Reading Nanobody Edits Against a Bacterial DUF4258 Protein

The binder covers a patch of its target, a bacterial DUF4258 domain-containing protein, where the end of a helix leads into a strand of alternating acidic and nonpolar stretches. Neighboring strands and loops add hydrophobic surface. All structures and outcomes here are computed, not measured.

Target sequence: MIQKSIEQYEVVESIMSGEIIEEYPQDKYSPSCLIYGKTRAGRELHVQVSLPPKVVVITTYPPNPDEWIDGRIRRPK

Starting nanobody sequence: QLQLVESGGGLVQAGGSMRLSCAASRNIELDSVGWHRQAPGKQRELVAKILLGFTGYADSVKGRFTISRDNTKNTVYLQMNSLKVEDTAVYYCAAKEGLRGKSYWGQGTQVTVSS

Residues are numbered sequentially along each chain, not by an antibody scheme. Every edit is to the binder, and the starting sequence is the first running best.

Does G53V+K96R retain, exceed or fall short of the predicted binding of the running best? Prediction: it exceeds it, and both edits carry forward.

In CDR2, Val53 reaches target Val55, where glycine made no steady contact. In CDR3, Arg96 keeps lysine's salt bridge to target Glu19 and also lies against that residue. Either edit could account for the gain.

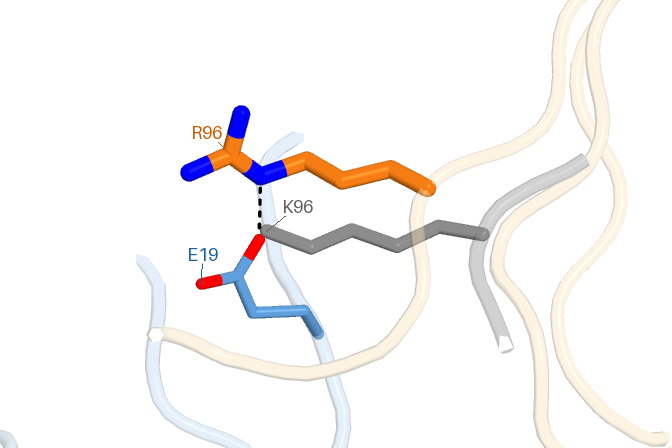
K96R beside target Glu19, with the old side chain gray, the new one orange and the target blue. Here and below, any dashes link polar atoms that lie close in one sampled model; the text counts only contacts that most of the models share.

Is F54T a gain, a loss or a wash? Prediction: a large loss, so Phe54 stays.

This CDR2 ring rests on target Ile15, Val49 and Val55. With threonine, the binder has no reliable modelled placement. A small polar side chain probably cannot cover this hydrophobic patch.

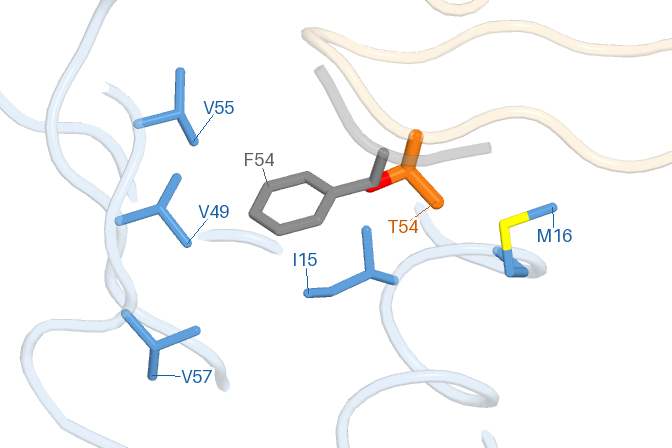
F54T with target Ile15, Met16, Val49, Val55 and Val57.

How does K49Q rate as an edit? Prediction: harmful, most likely, and it is dropped.

The binder's Lys49, in CDR2, hydrogen-bonds to the backbone of target Met16 and Gly18. Glutamine keeps the Met16 contacts but loses the Gly18 bond. Lysine's positive charge may better suit the carbonyls exposed where a helix ends.

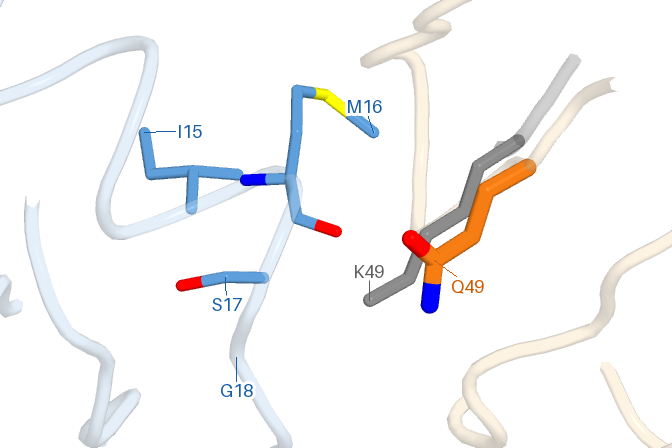
K49Q with target Ile15, Met16, Ser17 and Gly18.

What does R96N do to modelled affinity? Prediction: nothing meaningful, and Arg96 remains.

Asparagine gives up both the salt bridge and the packing with target Glu19. That pairing seems to add little, perhaps because water solvates the separate charges almost as well.

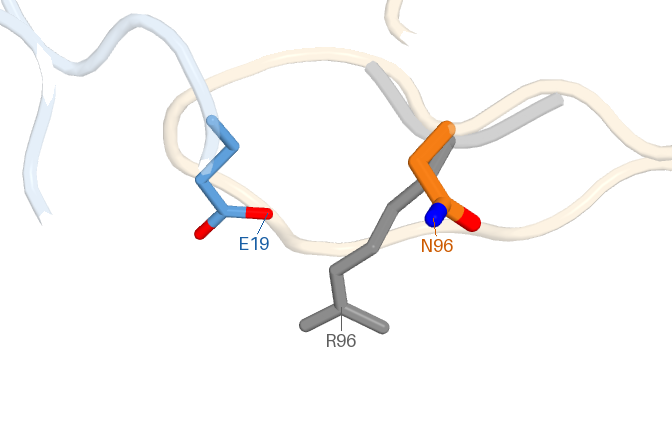
R96N beside target Glu19.

True or false: G101R and the running best are expected to bind about equally? Prediction: false; the candidate is far better and becomes the running best.

Glycine at this CDR3 position has no lasting target contact, whereas arginine lies against target Ile73. The binder's Phe54 and Leu99 also gain packing. With no salt bridge appearing, the benefit may come from arginine's long chain and a closer fit elsewhere.

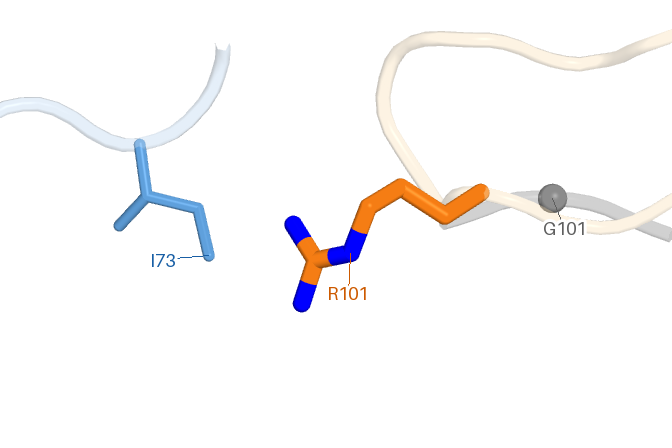
G101R beside target Ile73.

Does L99K retain, exceed or fall short of the running best's predicted binding? Prediction: it retains it, and the edit is not kept.

Both residues hold CDR3 to target Ile20 through a hydrogen bond between backbones. Lysine adds a salt bridge to target Glu23 but loses packing on Ile20 and Glu22, apparently an even trade.

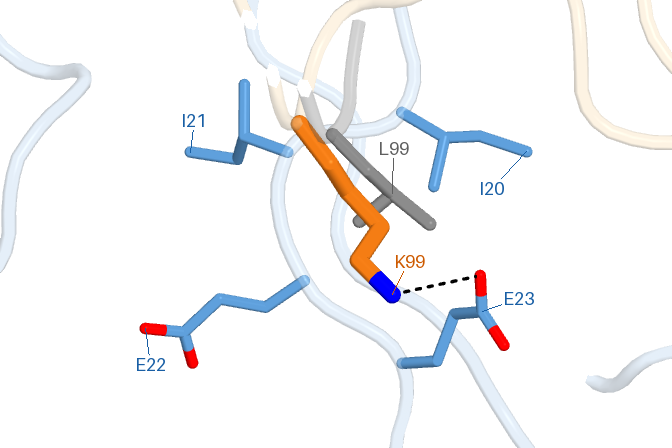
L99K with target Ile20, Ile21, Glu22 and Glu23.

A quick check on S32M+L51H: gain, loss or wash? Prediction: a large loss; neither edit stays.

Met32 in CDR1 reaches target Met16. In CDR2, His51 keeps leucine's contact with target Ile35 but leaves Ile20 for Ile15, Met16 and Glu19. The binder's Arg101 also loses target Ile73. A polar ring may suit leucine's hydrophobic site poorly, though the two edits cannot be separated.

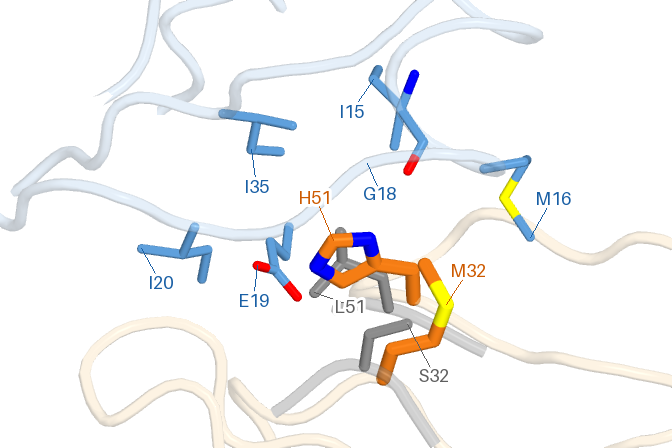
S32M+L51H with target Ile15, Met16, Gly18, Glu19, Ile20 and Ile35.

How would you rate L52W? Prediction: most likely very harmful, so Leu52 stays.

This CDR2 leucine touches target Ile20 and Pro52. Tryptophan spreads across target Ile35, Val49, Leu51, Pro52 and Val55, but the binder shifts, and its own Leu30 and Leu51 come off target Ile20. The bulky ring seems to win contacts at its neighbors' expense.

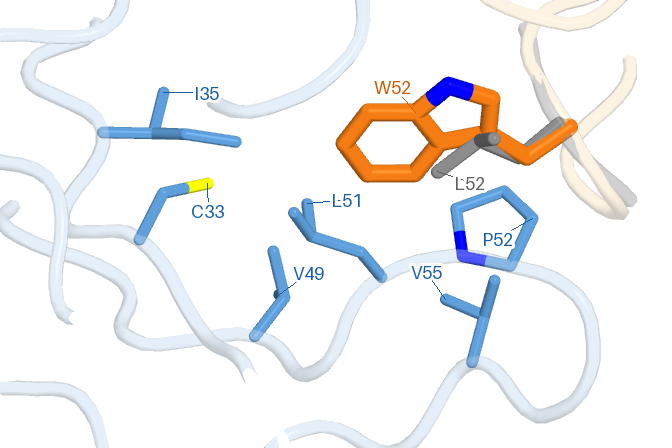
L52W, with the old binder laid onto the new pose, near target Cys33, Ile35, Val49, Leu51, Pro52 and Val55.

What does G98S do to computed affinity? Prediction: it lowers it sharply, and Gly98 stays.

Glycine in CDR3 only grazes the target strand from Glu19 to Ile21. Serine presses against it and hydrogen-bonds to the Ile20 backbone, yet the binder's Leu30 and Leu52 lose their hold on that residue. Even a small side chain may crowd this spot.

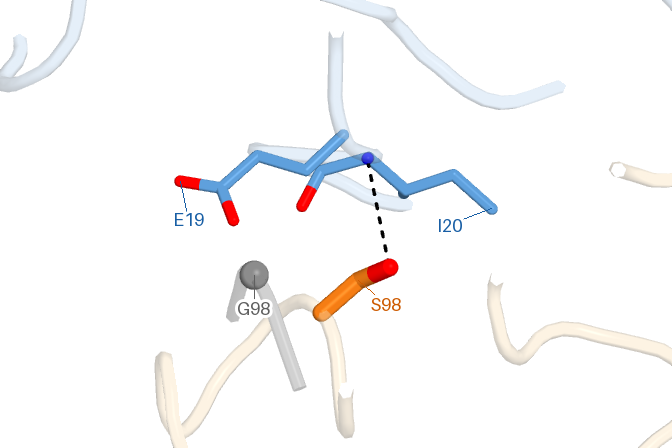
G98S with target Glu19 and Ile20.

True or false: E97D+L99R leaves predicted binding about unchanged? Prediction: false; the candidate is better, and both edits carry forward.

In CDR3, Arg99 keeps the backbone bond to target Ile20, still lies on Ile20 and Ile21, and adds a salt bridge to Glu23. Binder position 97 has no steady contact before or after. Arginine offers the more visible explanation, but neither edit is tested alone.

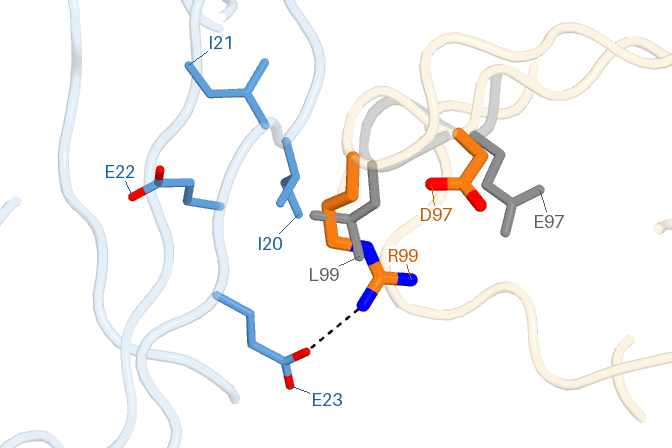
E97D+L99R with target Ile20, Ile21, Glu22 and Glu23.

Does L30S+G98L match, exceed or fall short of the running best's modelled binding? Prediction: it falls far short and is set aside.

In CDR1, Ser30 loses leucine's contacts with target Ile20 and Glu23. Leu98 meets target Glu19 and Ile20, while the binder moves and its Leu51 leaves target Ile20 and Ile35. Lost packing and new crowding could both contribute.

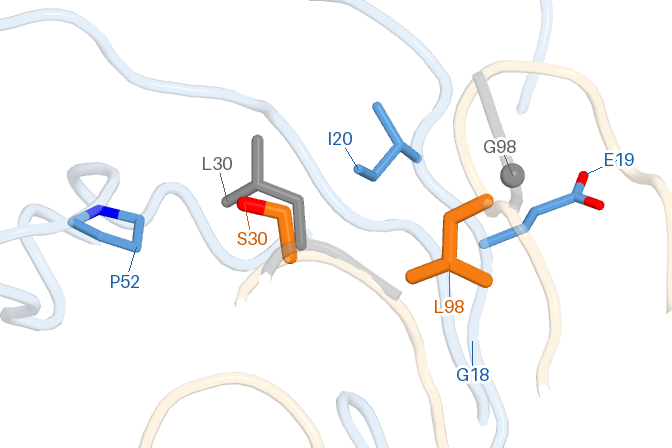
L30S+G98L, with the old binder laid onto the new pose, near target Gly18, Glu19, Ile20 and Pro52.

Is R96Q+G98Y a gain, a loss or a wash? Prediction: a large loss, leaving the running best unchanged.

Gln96 loses the salt bridge to target Glu19. Tyr98 contacts target Ile20 and hydrogen-bonds to Glu23, but the binder's Arg99 loses its backbone bond and packing along that strand. Since R96N is tolerated and G98S is not, tyrosine is the likelier cause.

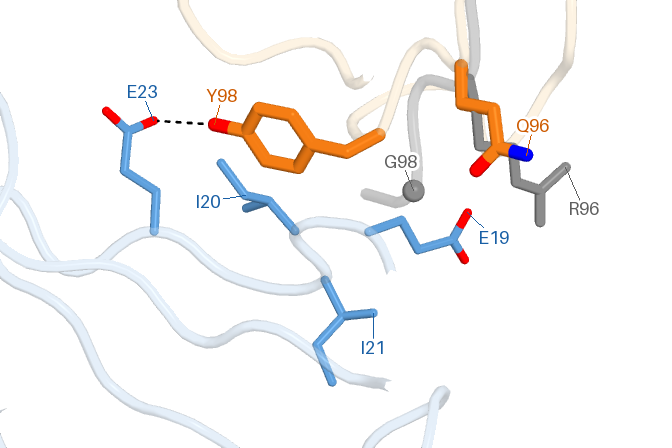
R96Q+G98Y with target Glu19, Ile20, Ile21 and Glu23.

How does S32Y+R101F rate? Prediction: very harmful, most likely, and both edits are dropped.

Where Ser32 merely brushes target Gly18, tyrosine hydrogen-bonds to the backbone of Ile15, Gly18 and Glu19. However, Phe101 lacks arginine's contact with target Ile73, and the binder's Leu51 loses target Ile20 and Ile35. Either edit could be responsible.

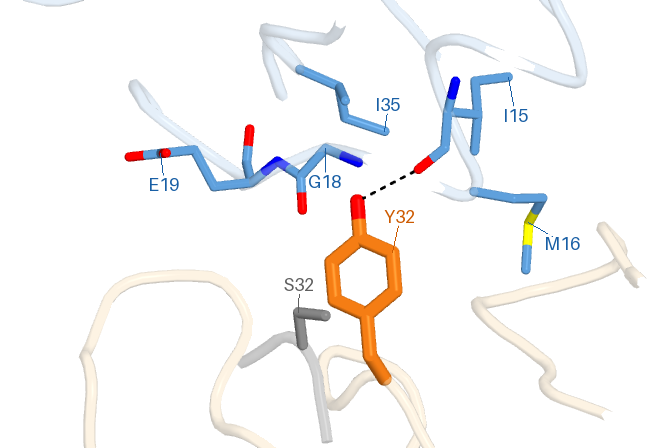
S32Y with target Ile15, Met16, Gly18, Glu19 and Ile35.

What does F54R do to expected affinity? Prediction: it lowers it, so Phe54 stays.

Arginine keeps the contact with target Ile15 and adds Met16, but loses Val55. Its hydrocarbon stem may partly replace the ring, while its charged tip is probably a poor match for this nonpolar patch.

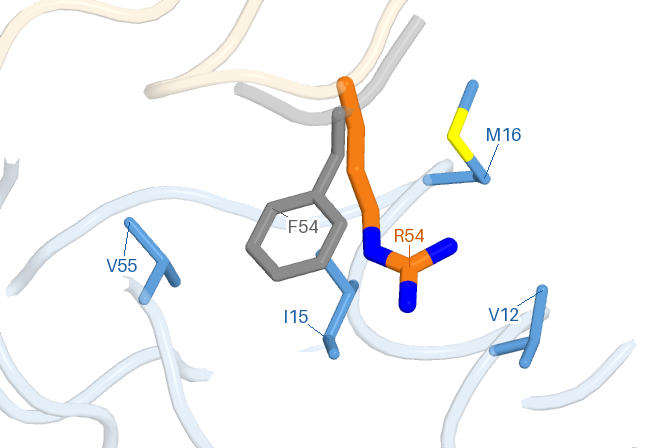
F54R with target Val12, Ile15, Met16 and Val55.

True or false: L52F+G56L and the running best have similar predicted binding? Prediction: false; the candidate is far worse and is not kept.

In CDR2, Phe52 trades target Ile20 for Val49, Pro52 and Val55, and Leu56 settles against target Met16, which glycine hardly reached. The binder shifts, pulling its Leu30 and Leu51 off target Ile20. The resemblance to L52W implicates the aromatic ring, although Leu56 may contribute.

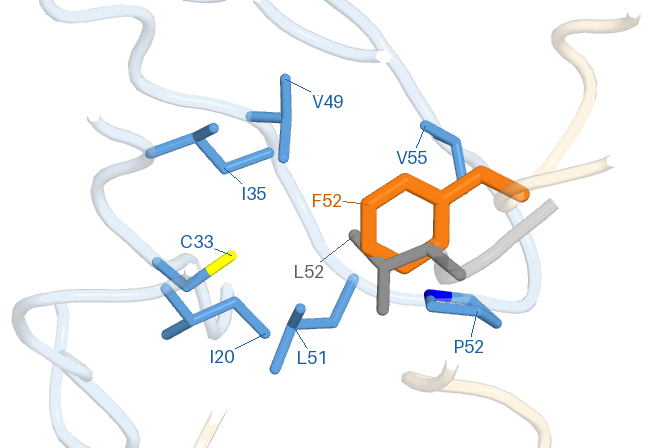
L52F with target Ile20, Cys33, Ile35, Val49, Leu51, Pro52 and Val55.

Does R99M retain, exceed or fall short of the running best's computed binding? Prediction: it retains it, and Arg99 stays.

Methionine loses the salt bridge to target Glu23, but keeps the backbone bond to Ile20 and lies along Ile20, Ile21 and Glu22. Positive charge therefore looks optional here, which cautions against crediting that salt bridge for the E97D+L99R gain.

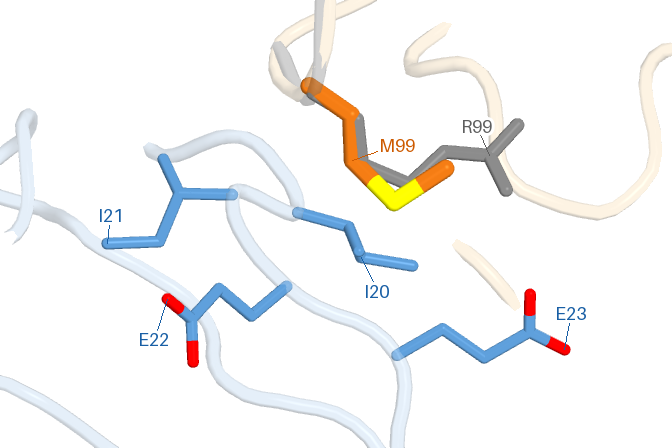
R99M with target Ile20, Ile21, Glu22 and Glu23.

The best candidate overall carries G53V+K96R+E97D+L99R+G101R. It is predicted to bind far better than the start, and its interface is modelled with confidence.

Final sequence: QLQLVESGGGLVQAGGSMRLSCAASRNIELDSVGWHRQAPGKQRELVAKILLVFTGYADSVKGRFTISRDNTKNTVYLQMNSLKVEDTAVYYCAARDGRRRKSYWGQGTQVTVSS

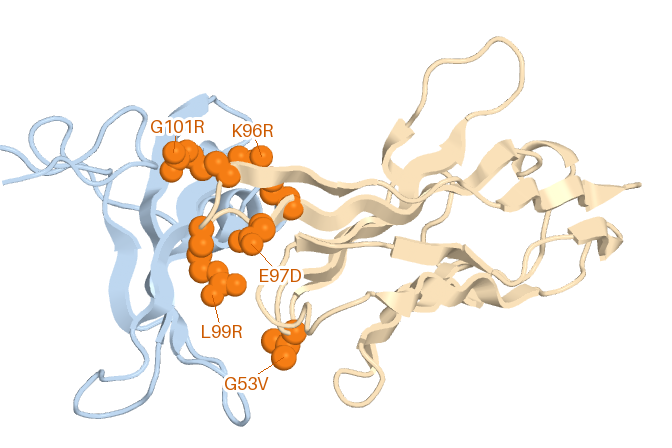
The final complex, with the target pale blue, the binder pale orange and side chains that differ from the start as orange spheres.

Against this target, the predictions favor hydrophobic cover for target Ile20 from the binder's Leu30, Leu51 and Leu52, with Val53 and the Phe54 ring on the patch formed by target Ile15 and Val55. They favor binder Lys49 at the end of the target helix, Arg101 against target Ile73, and glycine at position 98. Binder position 99 accepts leucine, lysine, arginine or methionine, all of which keep the backbone bond to target Ile20, and the salt bridges from positions 96 and 99 appear dispensable.

The predictions disfavor aromatic rings at binder position 52, polar or charged replacements at 54, and every side chain tried at 98. Above all, they argue against new contacts that come at the cost of the binder's grip on target Ile20.